# Designing an antibody against a CENP-V/GFA domain-containing protein

Target, from Pseudomonadota: MLPLPLFGGCACGAVRYRVDAEPEETGYCHCRICQKSNAAPAVPWAVIPLTGFAYVAGELGLWRSSEDGERRFCVKCGTPMEFRVRDGETVGLNIVTLDQPELIEPQCHVWCSAQLAWFDTADDLPRRAEG

Starting antibody Fv, each chain numbered sequentially: VH: DVQLQESGPSLVKPSQTLSLTCSVTGDSITSFGWSWIRKFPGNRLEYMGFVTSSGRTYYNPSLKSRISITRDTSKNQYYLDLNSVTTEDTATYYCANTDGDYWGQGTLVTVSA VL: DIVLTQSPATLSVTPGNSVSLSCRASQSVYLNLHWYQQKSHESPRLLIKYAQHLGSGIPSRFSGSGSGTDFTLSINSVETEDFGMYFCQQLQGQPFTFGGGTKLEIK

Structure prediction before any mutation:
């Protein structure tokens, strides 16, 4: 249903990527590491198979945020791009880095136990206290 | 060093099927998306379609029922079939990766009775 | 279909001078625009990808700028090997489309 391929990138244009697969899952993450790493109250993400995702331009910084977790960002402007488990088969793409973020809507909320009290969304989506 | 080479007939009669092969060396065809592009007399380029690294295909609607792009990962080749050709399909046909970094040499196909 | 309009159709230049080529899209393509060079009897050569990124092996006298609907390819100090056809291509909307081309020729 999505008009694949989809493209996106960082705020400065230096990092570009292509998505060639439908998301397996989408949602908002309210966890503290997502809040801090994105400087935002929640992060809308899409889980994309790695066989359908490629960076096509630019240099990525890498932060190993946990034993198995990796977060990539644009080295030029700092835009946080994605989260993945090292050696995993998917990437958690930050939806708002898409050129057309309106095409992929989050379908759930996770880690609502860390949701900031002054921040909410106007939806009836499923909510989980943890992941 | 990724290299692409088109092969197939240089002359096809109207109403027949034009079939071309793109042979890829230097990497697996599952590493990229792969496209067919043609250049008409008069320097007009047309993007015919592509196949993604996962095997999903996209076709130019102007060719919709006539075009098929397939691949054989064991031979590291992908193919163009264009049905029911007319003289308006006379062009130089190129294979390329979808991002445009690698192109074949191009092959002129003339459609003539 | 997204229409790409290239101007001028032909540009005559003395080697050593600089030129700019224009590509205008009928709707926003964001940064999803490539520039190609094609010399006689050769395949297209990717010069600029995603509006501003230099293709592999491309001399730094080539540069790209623009976003949305208006894009420019700049060639600083044109060399004799630069003469030929230049095409823009959008990857935003299917079908992907090319501009009509600009011929760069010696003055």
């Amino acid at each position: 249903m999505l008009p694949l391929p989809l493209f996106g990138g960082c705020a400065c244009g230096a990092v570009r990527y292509r998505v060639d697969a439908e998301p397996e899952e989408t949602g908002y993450c309210h966890c503290r590491i997502c809040q801090k790493s994105n400087a935002a109250p929640a992060v809308p993400w899409a889980v994309i198979p790695l066989t359908g995702f490629a960076y096509v331009a630019g240099e990525l910084g890498l932060w190993r945020s946990s034993e198995d977790g990796e977060r990539r960002f644009c080295v030029k402007c700092g835009t946080p791009m994605e989260f993945r488990v090292r050696d995993g088969e998917t990437v958690g793409l930050n939806i708002v880095t898409l050129d057309q973020p309106e095409l992929i809507e989050p379908q759930c909320h996770v880690w609502c136990s860390a949701q900031l009290a002054w921040f909410d969304t106007a939806d009836d989506l499923p909510r989980r206290a943890e992941g | 060093d990724v290299q692409l080479q088109e092969s197939g007939p240089s002359l096809v009669k109207p109403s027949q099927t034009l079939s071309l092969t793109c042979s890829v060396t230097g990497d697996s065809i599952t590493s990229f998306g792969w496209s067919w592009i043609r250049k008409f007399p008069g320097n007009r380029l047309e993007y015919m379609g592509f196949v993604t690294s996962s095997g999903r295909t996209y076709y130019n609607p102007s060719l919709k029922s006539r075009i098929s792009i397939t691949r054989d990962t064991s031979k590291n080749q992908y193919y163009l079939d264009l049905n029911s050709v007319t003289t308006e399909d006379t062009a130089t046909y190129y294979c390329a990766n979808t991002d445009g970094d690698y192109w074949g040499q191009g092959t002129l196909v003339t459609v003539s009775a | 279909d997204i229409v790409l309009t290239q101007s001028p159709a032909t540009l005559s230049v003395t080697p050593g001078n600089s030129v700019s080529l224009s590509c205008r899209a009928s709707q926003s393509v964001y940064l999803n625009l490539h520039w190609y060079q094609q010399k006689s009897h050769e395949s297209p050569r990717l010069l600029i990808k995603y509006a501003q990124h230099l293709g592999s092996g491309i001399p730094s006298r080539f540069s790209g700028s623009g976003s949305g609907t208006d894009f420019t390819l700049s060639i600083n100090s044109v060399e004799t090997e630069d003469f030929g056809m230049y095409f823009c291509q959008q990857l935003q909307g299917q079908p992907f489309t090319f501009g009509g081309g600009t011929k760069l020729e010696i003055k």

All structures and outcomes here are computer predictions, not laboratory measurements.

## Trial 1: heavy-chain F50W, light-chain H53Y

Heavy-chain F to W at position 50 replaces a ring resting on target P5. Light-chain H to Y at 53 replaces one that packs against target A14 and A57 and hydrogen-bonds to the G13 and A14 backbone.

The pair ranks far lower than the starting design, which remains the parent. Y53 keeps those contacts and W50 adds target L4 and D20, so contacts alone do not explain the drop.

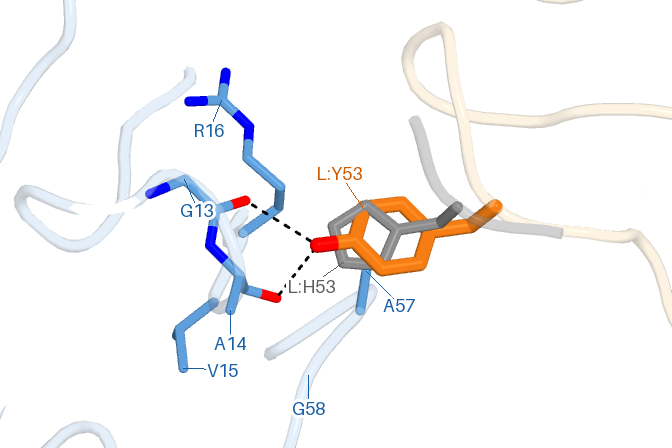
Light-chain H53Y near target G13, A14 and A57, with the old side chain gray, the new orange and the target blue. The close-ups each come from a single predicted structure, whose polar contacts are dashed; the description keeps to bonds found in a majority of the models.

## Trial 2: heavy-chain D99Y, light-chain N32Y

Heavy-chain D to Y at position 99 changes target R18's salt-bridge partner. Light-chain N to Y at 32 changes a residue that touches target F7 and hydrogen-bonds to target R16 and D99.

This is predicted to be very harmful, and no reliable pose emerges. Lost charge pairing or added bulk could be responsible.

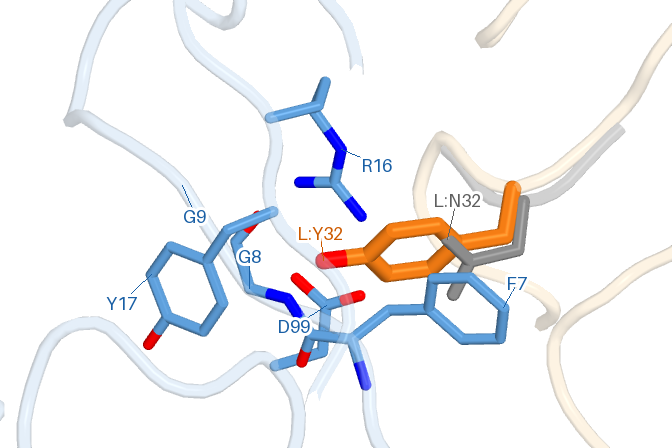
Light-chain N32Y, overlaid on the parent's pose, near target F7, R16 and D99.

## Trial 3: heavy-chain F50G, S53T, Y58I, light-chain F96H

The heavy-chain mutations are F to G at position 50, S to T at 53 and Y to I at 58; the original residues contact target P5, the T51 backbone and L4, respectively. Light-chain F to H at 96 alters another P5 contact.

The variant scores far below the parent, and its placement is uncertain. Stripping hydrophobic surface from around L4 and P5 is a plausible cause.

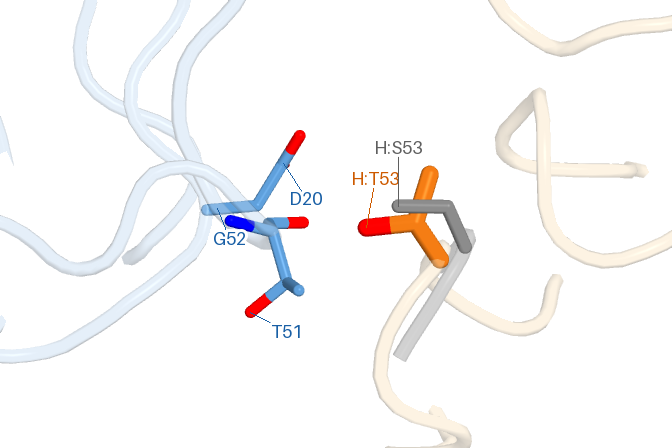
Heavy-chain S53T, overlaid on the parent's pose, near target D20 and T51.

## Trial 4: heavy-chain D99E

D to E at heavy-chain position 99 lengthens the CDR-H3 acid paired with target R18.

The mutation is computed to be favorable, giving a new parent. E99 keeps the salt bridge and also packs against target V56, probably because its extra methylene adds reach without sacrificing charge.

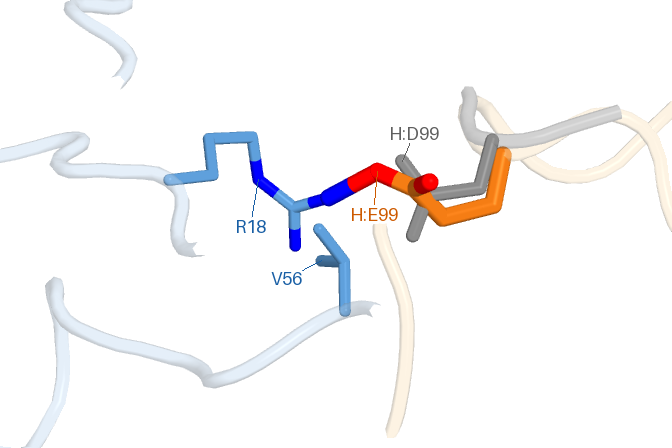
Heavy-chain D99E with target R18 and V56.

## Trial 5: heavy-chain E99Y, light-chain N32Q

Heavy-chain E to Y at position 99 replaces the acid contacting target R18 and V56. Light-chain N to Q at 32 extends the amide beside target F7, R16 and D99.

The design ranks far lower, with no dependable pose. Tyrosine cannot form the salt bridge, but either mutation could account for the loss.

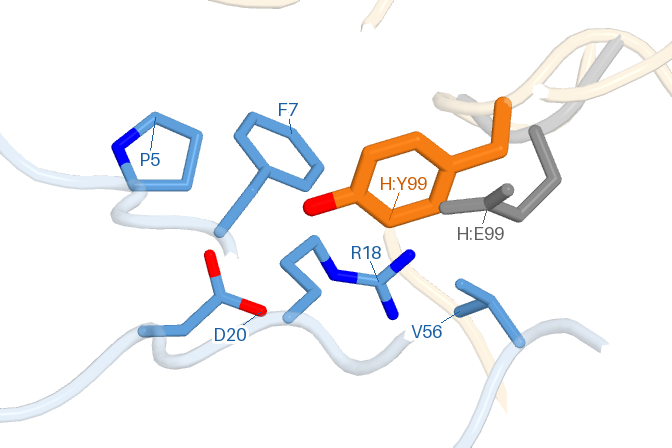
Heavy-chain E99Y, overlaid on the parent's pose, near target R18 and V56.

## Trial 6: light-chain Y30F

Y to F at light-chain position 30 takes the hydroxyl off a CDR-L1 ring lying against target D99 and Q100.

The change is predicted to be harmless but brings no gain, so the parent stays. F30 packs the same way, suggesting the hydroxyl contributes little.

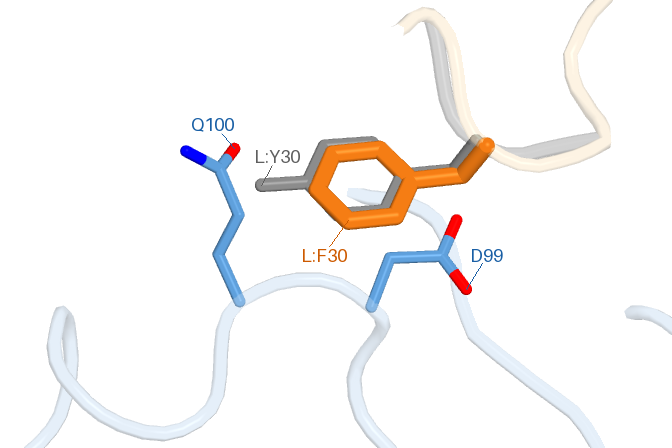
Light-chain Y30F with target D99 and Q100.

## Trial 7: heavy-chain T52V, T98D

Heavy-chain T to V at position 52 and T to D at 98 replace threonines that only graze target D20 and R18, respectively.

Together they score above the parent and are carried forward. V52 packs against D20, while D98 joins heavy-chain E99 in salt-bridging R18. Better charge pairing is a likely contributor, though neither mutation is tested alone.

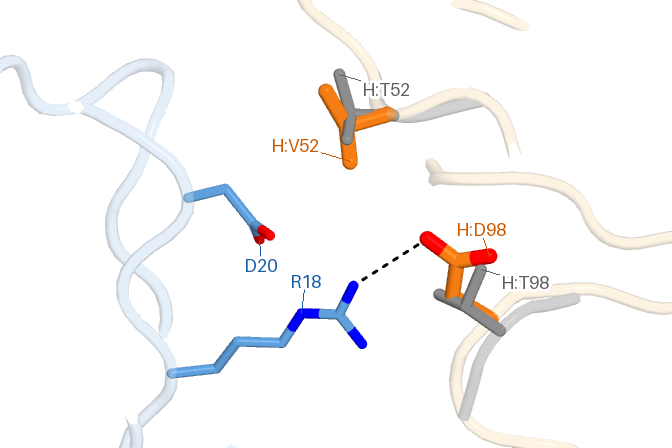
Heavy-chain T52V and T98D with target R18 and D20.

## Trial 8: light-chain Y50R

Y to R at light-chain position 50 replaces a CDR-L2 ring nestled against target F7, R16 and V56.

This is computed to be strongly unfavorable, leaving the pose unresolved. Arginine probably fits the hydrophobic surface poorly and brings positive charge close to R16.

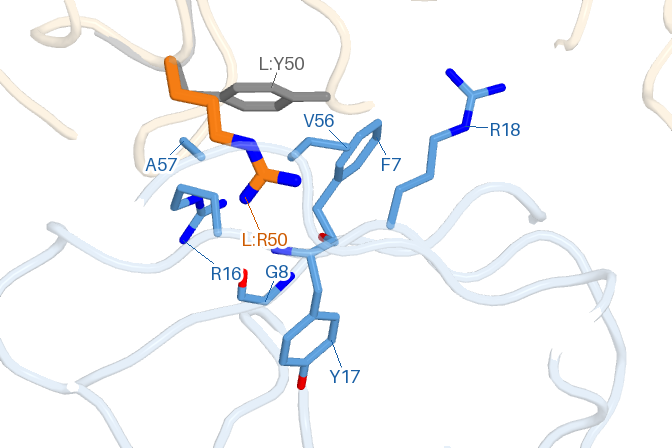
Light-chain Y50R, overlaid on the parent's pose, near target F7, R16 and V56.

## Trial 9: light-chain N32S, Q94F

Light-chain N to S at position 32 shortens the residue contacting target F7, R16 and D99. Q to F at 94 replaces a CDR-L3 hydrogen bond partner of the target L4 backbone.

The pair scores far below the parent and yields no trustworthy pose. Serine may be too short, and phenylalanine's side chain cannot hydrogen-bond; their effects are not separated.

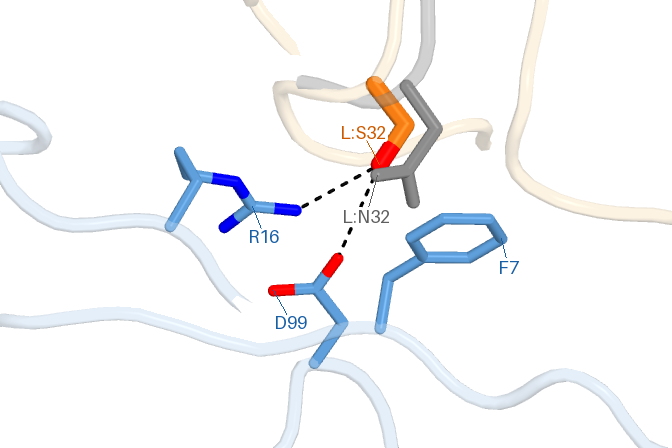
Light-chain N32S with target F7, R16 and D99.

## Trial 10: light-chain N32Q

N to Q at light-chain position 32 now comes alone, lengthening the amide that touches target F7 and links target R16 and D99.

It is predicted to be very harmful. Q32 retains F7 and R16 but loses the bond to D99. Although light-chain L31 gains target G13, light-chain Y50 and L91 leave F7, and K49 loses its hydrogen bond to the target V56 backbone. The site seems to need asparagine's exact length.

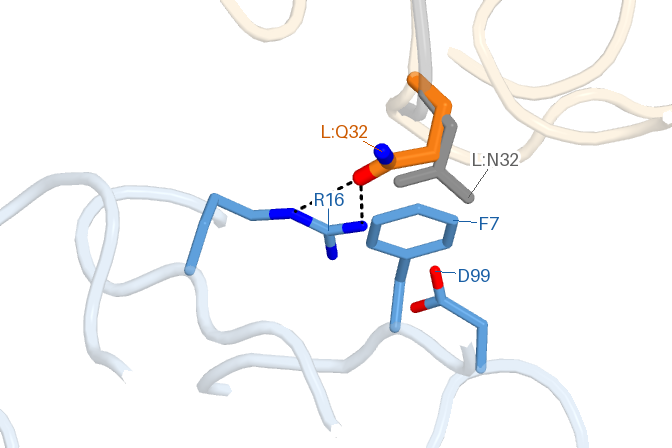
Light-chain N32Q with target F7, R16 and D99.

## Trial 11: light-chain L54R

L to R at light-chain position 54 alters a CDR-L2 residue with no consistent target contact.

The variant ranks about level with the parent, which is retained. R54 makes no lasting contact either, presumably explaining the indifference.

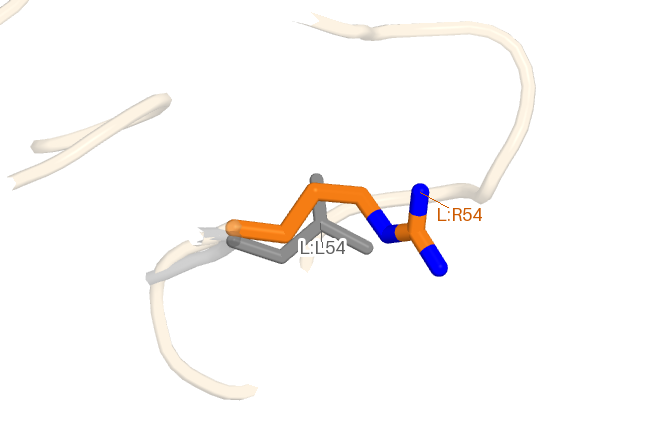
Light-chain L54R, with no target residue close enough to draw.

## Trial 12: heavy-chain R56P, light-chain Y30K, L31I, N32S

Heavy-chain R to P at position 56 changes a residue that brushes target L4 and D20. Light-chain Y to K at 30, L to I at 31 and N to S at 32 rewrite the stretch covering target F7, R16, D99 and Q100.

The combination is computed to be highly unfavorable, with no settled pose. Losing N32 may suffice, but the other mutations cloud the attribution.

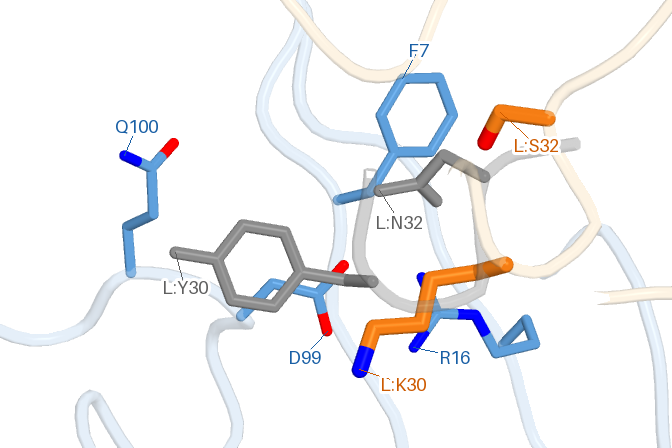
Light-chain N32S and Y30K with target F7, R16, D99 and Q100.

## Trial 13: light-chain Y30F, H53F

Light-chain Y to F at position 30 revisits the ring on target D99 and Q100. H to F at 53 replaces the residue bonded to the target G13 and A14 backbone and packed against A14 and A57.

The pair is predicted to be harmless, without displacing the parent. Both rings keep their packing, while position 53 loses its hydrogen bonds, which therefore look dispensable. Heavy-chain D98 also sits near the like-charged target D20.

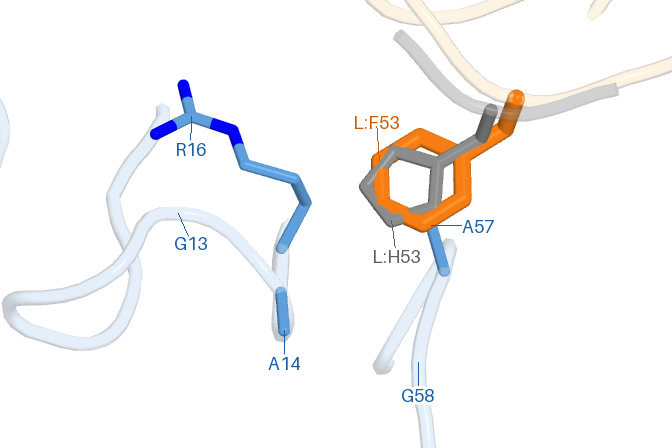
Light-chain H53F near target G13, A14 and A57.

## Trial 14: light-chain N32Y

N to Y at light-chain position 32, by itself, puts a large ring where the amide meets target F7, R16 and D99.

The mutation ranks far lower, and no convincing pose is found. As with glutamine, a larger residue probably cannot reproduce asparagine's bonding geometry.

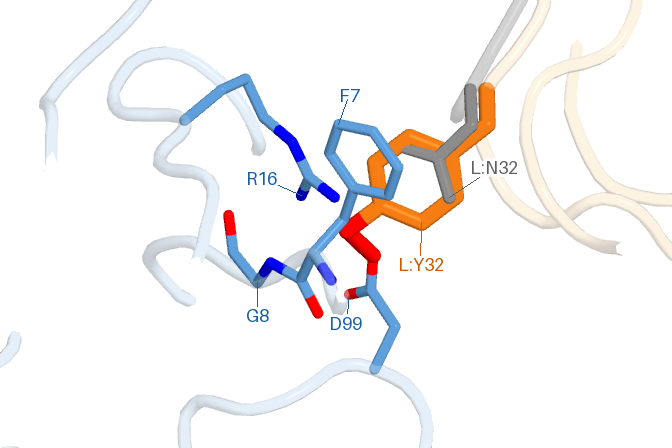
Light-chain N32Y with target F7, R16 and D99.

## Trial 15: heavy-chain R56G, light-chain L31A, Y50L, L91V

Heavy-chain R to G at position 56 removes a side chain skimming target L4 and D20. Light-chain L to A at 31, Y to L at 50 and L to V at 91 shrink residues touching, in turn, target R16, the F7/R16/V56 patch and F7.

The result scores far below the parent. G56 loses contact, A31 hardly reaches R16 and L50 loses V56, though V91 keeps F7. Light-chain H53 gains R16 but loses its bond to A14, and heavy-chain E99 loses both R18 and V56. Collectively, the smaller residues appear to loosen the interface.

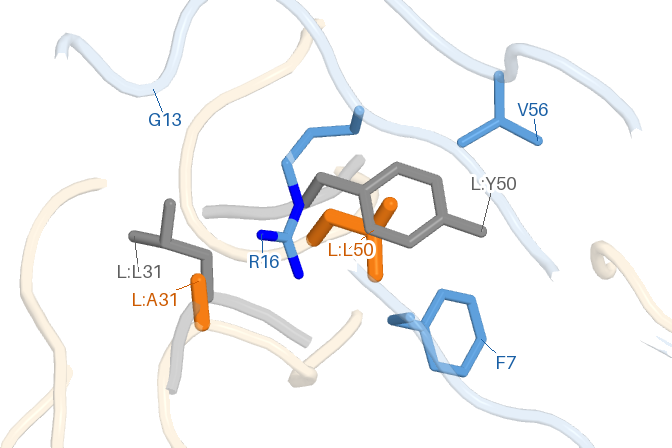
Light-chain Y50L and L31A with target F7, R16 and V56.

## Trial 16: heavy-chain V52N, light-chain Y30F, H53F, Q92T

Heavy-chain V to N at position 52 changes the residue against target D20. Light-chain Y to F at 30 and H to F at 53 return, beside target D99/Q100 and G13/A14/A57. Light-chain Q to T at 92 replaces a hydrogen bond partner of target Q100.

The set is predicted to be helpful and becomes the parent. N52 hydrogen-bonds to the D20 backbone. Heavy-chain R56 now bonds to the target L2 backbone and salt-bridges E22, and heavy-chain F50 regains P5. Both new phenylalanines keep their packing but F53 lacks the hydrogen bonds, and T92 scarcely touches Q100. Since the phenylalanines were neutral earlier, N52 or T92 probably drives the gain, but neither is isolated.

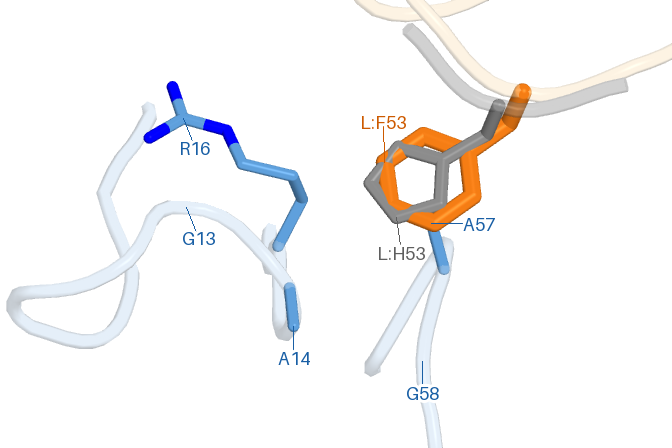
Light-chain H53F beside target G13, A14 and A57.

## What the predictions favor

The best design comes from trial 16 and ranks far higher than the start, with a confidently predicted interface. It carries heavy-chain T52N, T98D and D99E, and light-chain Y30F, H53F and Q92T.

Final sequence: VH: DVQLQESGPSLVKPSQTLSLTCSVTGDSITSFGWSWIRKFPGNRLEYMGFVNSSGRTYYNPSLKSRISITRDTSKNQYYLDLNSVTTEDTATYYCANDEGDYWGQGTLVTVSA VL: DIVLTQSPATLSVTPGNSVSLSCRASQSVFLNLHWYQQKSHESPRLLIKYAQFLGSGIPSRFSGSGSGTDFTLSINSVETEDFGMYFCQQLTGQPFTFGGGTKLEIK

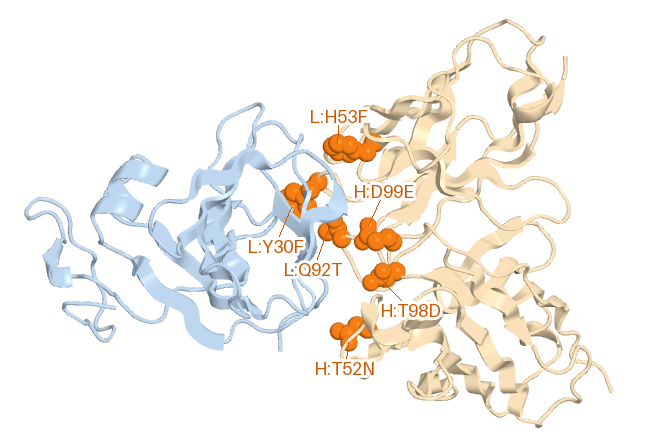
The final complex, target pale blue and binder pale orange, with side chains that differ from the start as orange spheres.

On the light chain, the predictions favor asparagine at 32 to link target R16 and D99, and tyrosine at 50 against target F7, R16 and V56. Rings suit positions 30 and 53, apparently without needing polar groups.

On the heavy chain, they favor acids facing target R18, with glutamate preferred to aspartate at 99. Aspartate at 98 and asparagine at 52 belong to favorable combinations. R56 reaches target L2 and E22, while heavy-chain F50 and light-chain F96 cover target P5.

The predictions argue against resizing light-chain N32, putting positive charge at light-chain 50, or shrinking several packing residues at once. Every variant that loses the acid at heavy-chain 99 or the phenylalanine at heavy-chain 50 also ranks far lower, though always alongside other mutations.